Student: A phenylalanine lies exposed on a strand of this target, the bacterial glycine cleavage system H protein, and an 86-residue minibinder is modelled against it.

The target is MRPRWPGPRTTPSGSARCCRVPPAPSGRPASGNVRTVDTPDDLRYSSDHEWVRVEGGTARMGITDYAQDALGDVVFVQLPSAGAAVTAGSSISEVESTKSVSEIYAPVTGTVVEVNDELADQPQHLNEDPYGDGWICVIELADRGEVDRLLDAEGYRKLVDD

The starting binder is PPSPREEIREDIENLKKLIRKMLRMKSVTEEQKEVLEMMLDLLENGGGFEKRFEKIEERIEELKDDFNTKRIYSYYKYMKKLLRAQ

Predicted starting complex, target first:
Amino acid sequence: MRPRWPGPRTTPSGSARCCRVPPAPSGRPASGNVRTVDTPDDLRYSSDHEWVRVEGGTARMGITDYAQDALGDVVFVQLPSAGAAVTAGSSISEVESTKSVSEIYAPVTGTVVEVNDELADQPQHLNEDPYGDGWICVIELADRGEVDRLLDAEGYRKLVDD
Amino acid sequence: PPSPREEIREDIENLKKLIRKMLRMKSVTEEQKEVLEMMLDLLENGGGFEKRFEKIEERIEELKDDFNTKRIYSYYKYMKKLLRAQ
Repeated sequence: MRPRWPGPRTTPSGSARCCRVPPAPSGRPASGNVRTVDTPDDLRYSSDHEWVRVEGGTARMGITDYAQDALGDVVFVQLPSAGAAVTAGSSISEVESTKSVSEIYAPVTGTVVEVNDELADQPQHLNEDPYGDGWICVIELADRGEVDRLLDAEGYRKLVDD
Repeated sequence: PPSPREEIREDIENLKKLIRKMLRMKSVTEEQKEVLEMMLDLLENGGGFEKRFEKIEERIEELKDDFNTKRIYSYYKYMKKLLRAQ
């Protein structure tokens, strides 16, 4: 069983194994420049730090600004294959950073219909533009109701702030 | 917090760890291992790295086009970024 993002009171295991994208430390910004974590209001979010933009019967997805910040510099992205069937909560991709290796999980169930092949050559797009050029794949939805059960921006901000 | 120079040194050490981990994978071919070893040597003994980038790029182009080669190329691009920022 793969570990999930720790909840507010769950610590990562002492194994030091990379599992999910770790949350950023709570409290103060990490750098000398004040950096506000961006959580667009028009997206849906998983508790595993994936974002979803719904366009008709499809869901475009990626990782959140919070998640890319916690990862640090991304050096490699193992992308899913177009045509692959995916199940909500299953690992679909792997991101390697200088700090860790983390799995990316499907936020919804369906079929991958498009993959951002530029991330193979430009993995830093996950850091620089996580909601734009950093998109990972598009999933044709098997069940639109799954999107309705994802967090809105307010719910996601509460998750990462507390 | 670490200085920018200290962060680059740490990032270099972490990239070396990734390369060493990949060198232990059963799926990595001998030709791929040779390129990873050239990269590791450059990270450890980094003088004159710009000229050595050209040779590494030539060797990467000769590799079979699989996931391991894509990973090697991504590590290589990140290595160039780190060494140029030093």

What surrounds that ring?

Tutor: The target's Phe76 and Val75 form a hydrophobic patch among acidic residues, including Asp73, Glu96 and Asp121. The binder covers it with helix 4, while helix 1 lies by the target's Thr98 loop. All structures and outcomes here are computed, and none comes from a binding measurement. Each round edits the template, meaning the best binder so far, and is compared with it.

Student: The first round is D11K, on helix 1. The binder's Asp11 rests on the target's Thr98, close to Asp73. What happens?

Tutor: Predicted binding is much stronger. Lys11 lies against the target's Asp73 and forms a salt bridge with it, so a likely repulsion becomes an attraction. D11K enters the template.

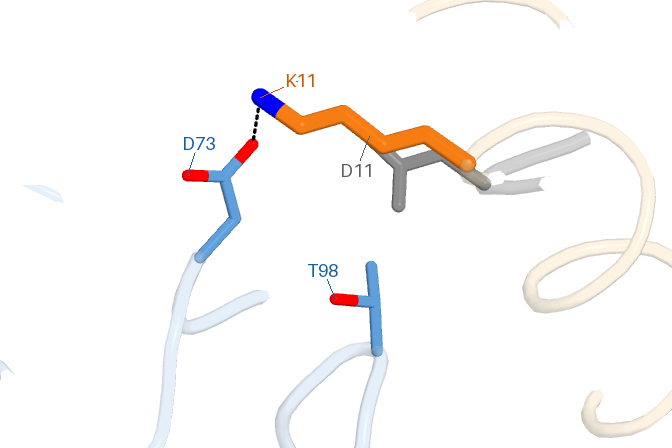
D11K beside the target's Asp73 and Thr98, with the old side chain gray, the new one orange and target residues blue, as in all the close-ups. Each close-up shows one of several predicted models, with close polar atoms joined by dashes; a bond that most other predictions lack is treated as absent in the text.

Student: What about K80M, on helix 4? The binder's Lys80 has no lasting contact with the target.

Tutor: The modelled interaction is essentially unchanged. Methionine finds no steady partner either, which probably explains why the lost charge matters so little. Lys80 stays.

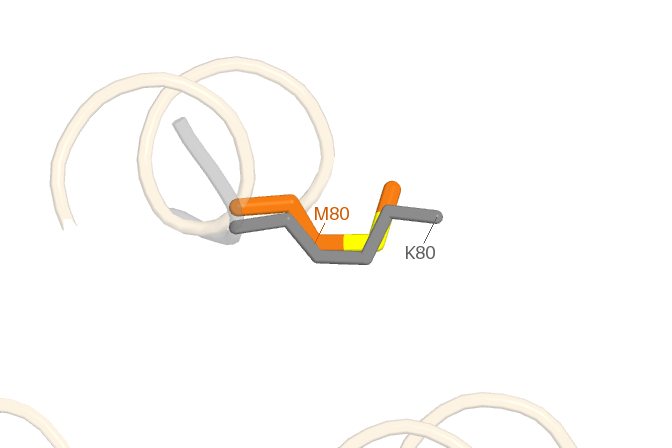
K80M, with no target residue near enough to draw.

Student: Next is Y78F. The binder's Tyr78, on helix 4, lies against the target's Asp73, Val75 and Thr98 and hydrogen-bonds to Asp73.

Tutor: That is a predicted loss. Phenylalanine touches the same residues but has no hydroxyl to offer Asp73, the likely cost. The binder's Asn14 gains a hydrogen bond to the target's Thr98 backbone, yet the template keeps Tyr78.

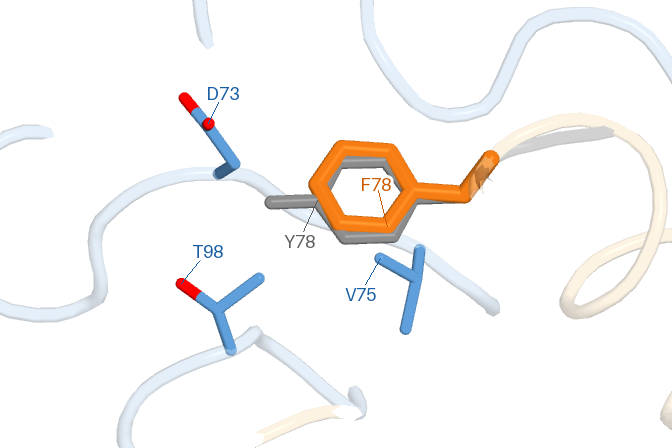
Y78F by the target's Asp73, Val75 and Thr98, with the old binder laid onto the new pose.

Student: And K11N, where the binder's Lys11 has its salt bridge to the target's Asp73?

Tutor: Predicted binding is about the same. Asn11 hydrogen-bonds to the target's Asp73 and Thr98 and rests on Thr98, while the binder's Asn14 again bonds to that threonine's backbone. Since a neutral amide does as well, much of the earlier gain may come from removing the negative charge. Lys11 remains.

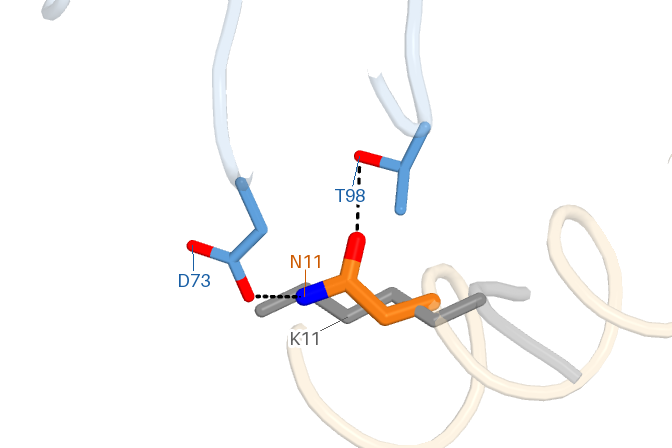
K11N with the target's Asp73 and Thr98.

Student: R71I is on helix 4. The binder's Arg71 lies along the target's Phe76 and Glu96, forming a salt bridge with the glutamate.

Tutor: By the model, this variant is far less likely to bind. Ile71 still touches the target's Phe76 but loses Glu96. Arginine can lie against a ring while pairing with an acid, and isoleucine apparently replaces only the nonpolar part. The edit is dropped.

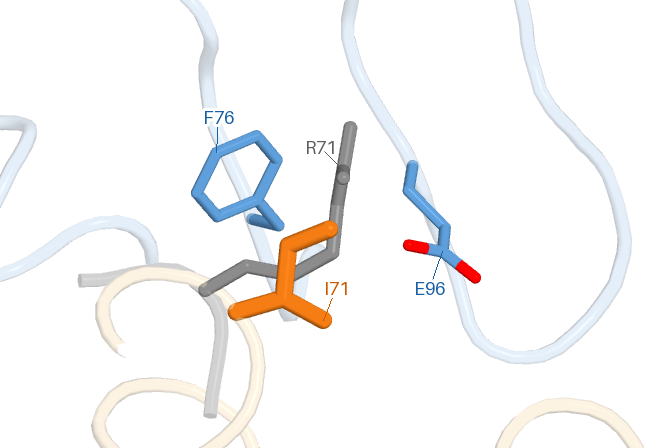
R71I next to the target's Phe76 and Glu96.

Student: How does Y78K fare? It replaces the binder's tyrosine that covers the target's Val75 and Thr98 and bonds to Asp73.

Tutor: The modelled interaction gets much weaker, and the binder cannot be placed reliably. Lysine could in principle pair with the aspartate, but a thin, flexible chain is probably a poor substitute for a broad ring. Tyr78 stays.

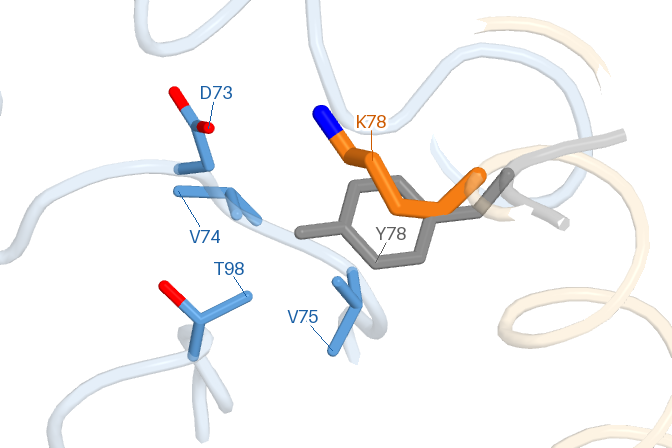
Y78K near the target's Asp73, Val74, Val75 and Thr98.

Student: In K77V, the binder's Lys77 on helix 4 starts with a hydrogen bond to the backbone of the target's Asp121.

Tutor: Predicted binding is weaker. Val77 only grazes Asp121, and the binder shifts position. Valine is short and has no side-chain donor for a backbone carbonyl, which may account for the loss. Lys77 is retained.

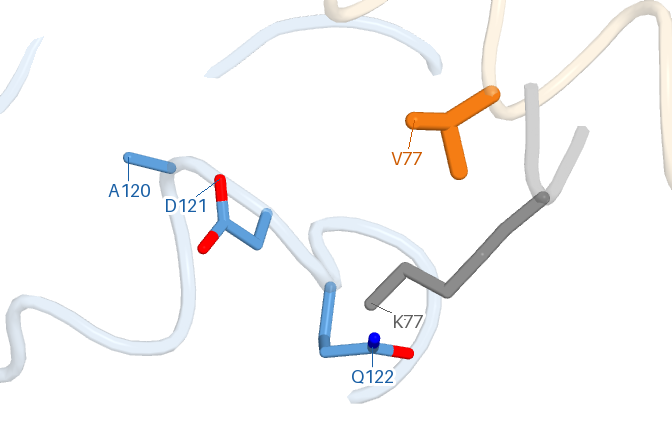
K77V by the target's Ala120, Asp121 and Gln122.

Student: What does S74D do? The binder's Ser74, also on helix 4, sits against the target's Phe76.

Tutor: It brings a large predicted loss, with no trustworthy pose to inspect. My inference is that a carboxylate is costly to bury beside an aromatic ring on an already acidic surface. The template keeps serine.

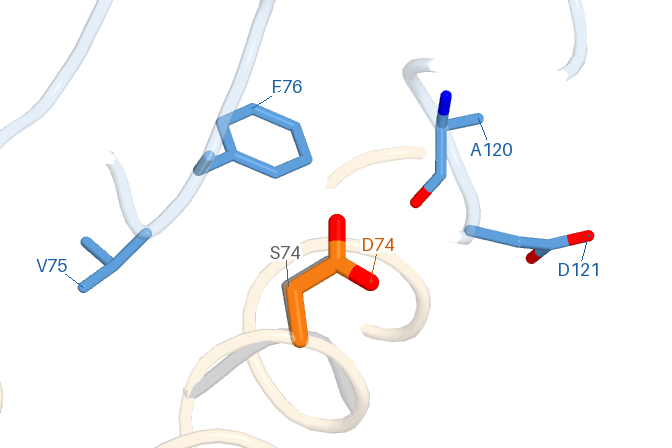
S74D laid onto the earlier design's pose, with the target's Val75, Phe76, Ala120 and Asp121.

Student: R71L puts leucine where the binder's arginine touches the target's Phe76 and pairs with Glu96.

Tutor: Binding is predicted to be much weaker. Leu71 keeps only the Phe76 contact, and the pose moves. The binder's Lys77 gains a hydrogen bond to the target's Ala120 backbone, while the binder's Phe67 leaves the target's Gln78. As with isoleucine, the missing salt bridge is a likely cause, and Arg71 stays.

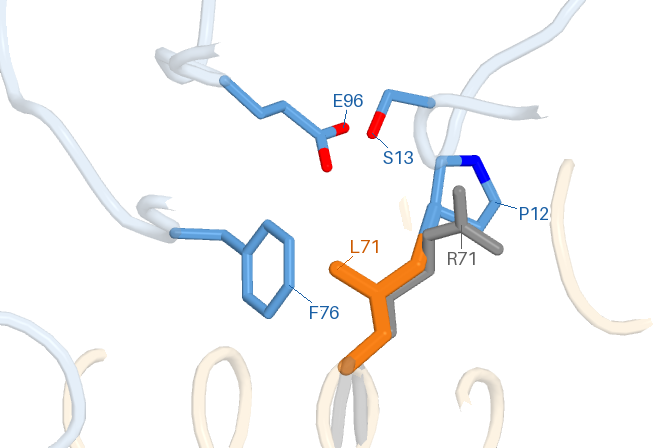
R71L with the target's Pro12, Ser13, Phe76 and Glu96, the old binder laid onto the new pose.

Student: And Y78L, at the binder's tyrosine that spans the target's Asp73, Val75 and Thr98?

Tutor: The model makes this variant far less likely to bind and gives it no dependable placement. Leucine is hydrophobic, yet it fares worse than phenylalanine, which suggests that the flat aromatic shape matters as well as the hydroxyl. It is not kept.

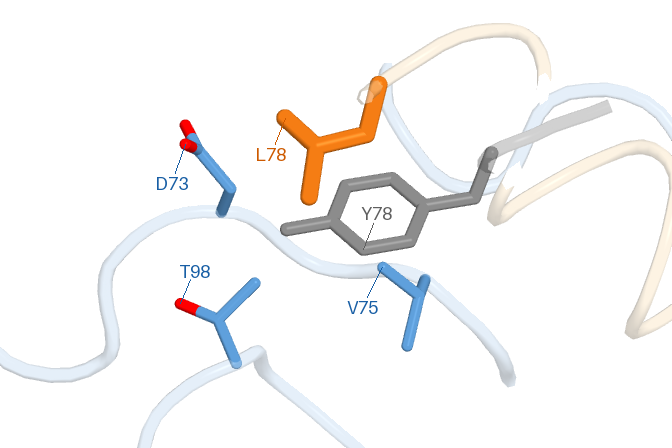
Y78L against the target's Asp73, Val75 and Thr98.

Student: K77H changes the binder's lysine that bonds to the target's Asp121 backbone. What follows?

Tutor: The modelled interaction weakens. His77 makes no persistent contact with the target. Histidine can donate a hydrogen bond, but it is shorter and mostly neutral, so it and valine may both lack the reach and charge needed. Lysine stays.

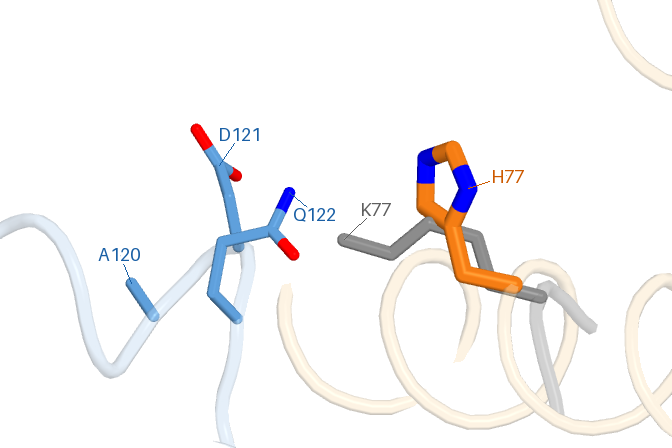
K77H near the target's Ala120, Asp121 and Gln122.

Student: Then Y75E, on helix 4. The binder's Tyr75 rests on the target's Val75 and Glu96 and hydrogen-bonds to Glu96.

Tutor: The predicted loss is large, and the pose becomes uncertain. The edit removes a ring and a donor while bringing a negative charge toward the target's glutamate. Any of these could contribute, and this variant cannot separate them. Tyr75 remains.

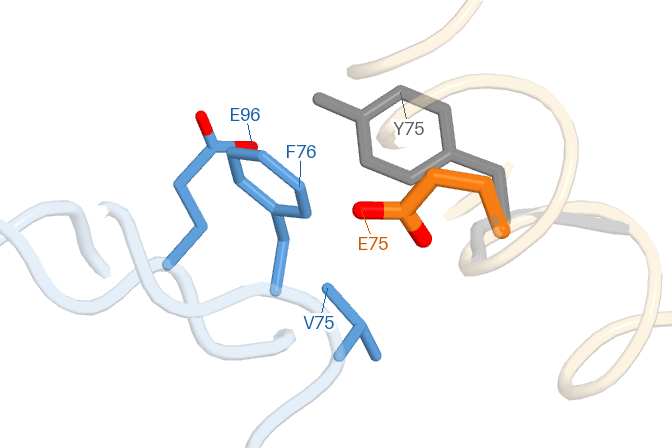
Y75E laid onto the earlier design's pose, beside the target's Val75, Phe76 and Glu96.

Student: What of R71S, in place of the binder's arginine on the target's Phe76 and Glu96?

Tutor: Predicted binding is far weaker, with no convincing arrangement of the complex. Serine is polar but presumably too short to cover the ring or reach the acid. The template is unchanged.

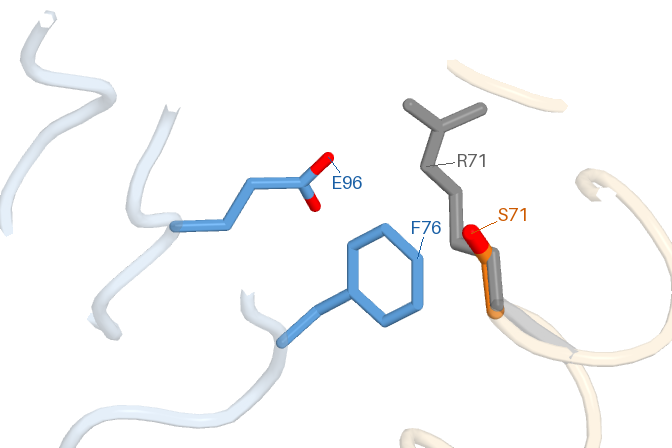
R71S laid onto the earlier design's pose, with the target's Phe76 and Glu96.

Student: K21R is on helix 1, where the binder's Lys21 has no regular partner on the target.

Tutor: This one is a predicted gain. The pose shifts, but Arg21 has no regular partner either, so the contacts do not explain the result. K21R joins D11K in the template.

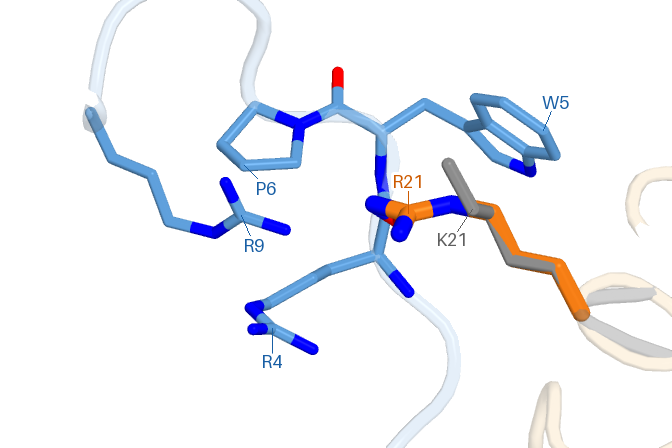
K21R with the target's Arg4, Trp5, Pro6 and Arg9, the old binder laid onto the new pose.

Student: Y78F is tried on this template. The binder's Tyr78 still touches the target's Asp73, Val75 and Thr98 and bonds to Asp73.

Tutor: The modelled interaction gets weaker again. The ring keeps its neighbours, and the binder's Tyr75 gains contact with the target's Glu96, but the bond to Asp73 is gone. The same result on both templates supports a role for the hydroxyl, so tyrosine stays.

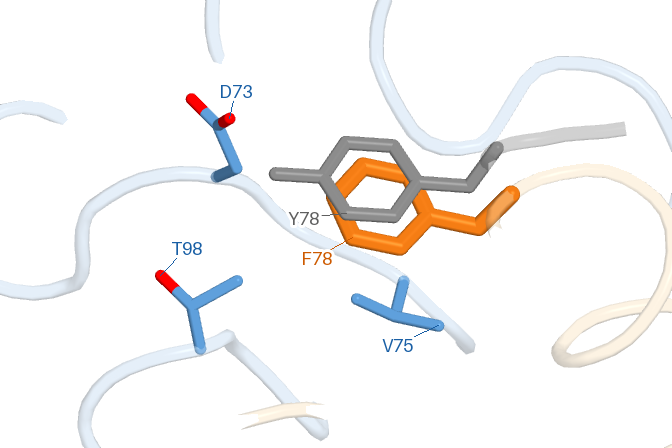
Y78F among the target's Asp73, Val75 and Thr98.

Student: How about R71K? Here the binder's Arg71 touches the target's Phe76 and forms its salt bridge with Glu96.

Tutor: By the model, it is less likely to bind, though the drop is smaller than with isoleucine, leucine or serine. Lys71 keeps both interactions, in a shifted pose. Positive charge seems to supply much of what is needed, and arginine's longer reach and flat guanidinium may fit better. Arg71 is kept.

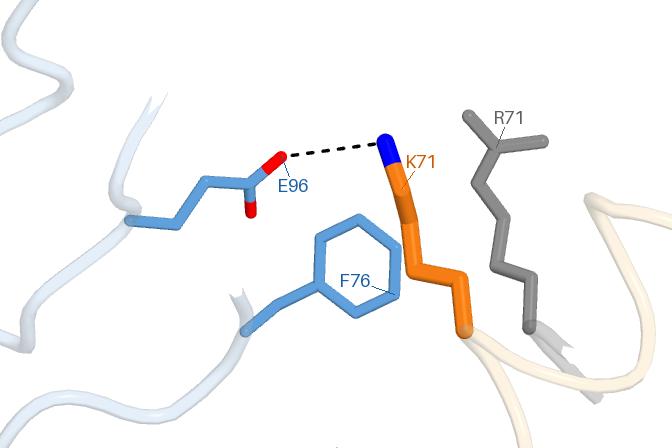
R71K beside the target's Phe76 and Glu96.

Student: N14G is on helix 1, where the binder's Asn14 leans on the target's Thr98.

Tutor: Predicted binding is much stronger. Gly14 hardly touches Thr98, and the binder settles differently. Its Arg21 now forms a salt bridge with the target's Glu94 and rests on Val101, while its Ser74 hydrogen-bonds to the target's Val75 backbone. Glycine usually costs helix stability, but removing the side chain may make room for this fit. N14G is carried forward.

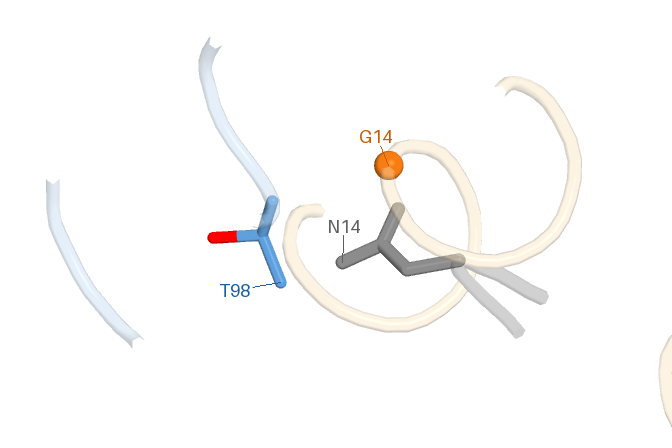
N14G next to the target's Thr98.

Student: And S74H? The binder's Ser74 has that bond to the target's Val75 backbone and touches Phe76.

Tutor: The model shows no real change in binding. In a shifted pose, His74 touches the target's Phe76, Asp121 and Pro123 and bonds to the Ala120 backbone instead. The new contacts may simply offset the lost one. Since a larger residue fits, aspartate's trouble was probably its charge. Ser74 stays.

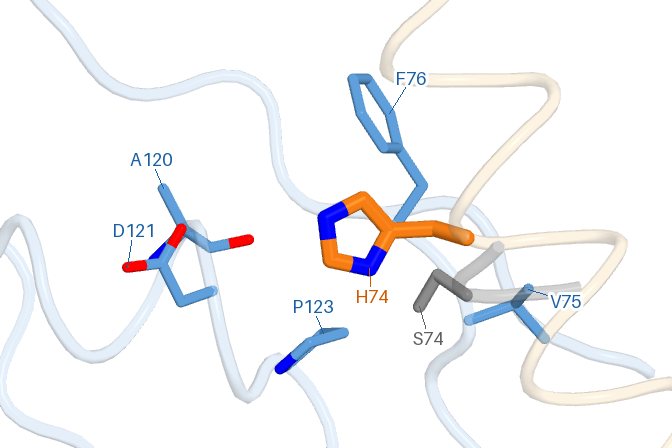
S74H with the target's Val75, Phe76, Ala120, Asp121 and Pro123.

Student: Which design comes out best overall?

Tutor: The one carrying D11K, K21R and N14G. Its predicted binding is far stronger than the starting binder's, and its interface is modelled with confidence.

Its sequence is PPSPREEIREKIEGLKKLIRRMLRMKSVTEEQKEVLEMMLDLLENGGGFEKRFEKIEERIEELKDDFNTKRIYSYYKYMKKLLRAQ

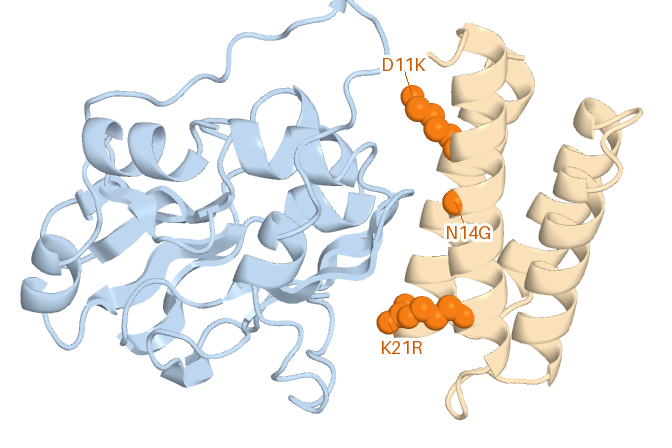
The whole final complex, with the target pale blue, the binder pale orange and the side chains that differ from the start as orange spheres.

Student: So what does this target want from a binder?

Tutor: The predictions favor a helix 4 that covers the hydrophobic patch and offers donors to the acids around it. That means the binder's Arg71 for the target's Phe76 and Glu96, its Tyr75 for Val75 and Glu96, and its Tyr78, with both ring and hydroxyl, for Val75, Thr98 and Asp73. The binder's long Lys77 reaches the target's Asp121 backbone, and position 74 accepts serine or histidine. The binder's Phe67 and Leu18 also touch the site, but neither is varied here.

On helix 1, the predictions favor lysine or asparagine at 11, facing the target's Asp73, and glycine at 14, beside Thr98. They favor arginine at 21, which reaches the target's Glu94 once that glycine is present. They argue against acidic side chains at binder positions 11, 74 and 75, against nonaromatic ones at 78, and against short or uncharged ones at 71 and 77.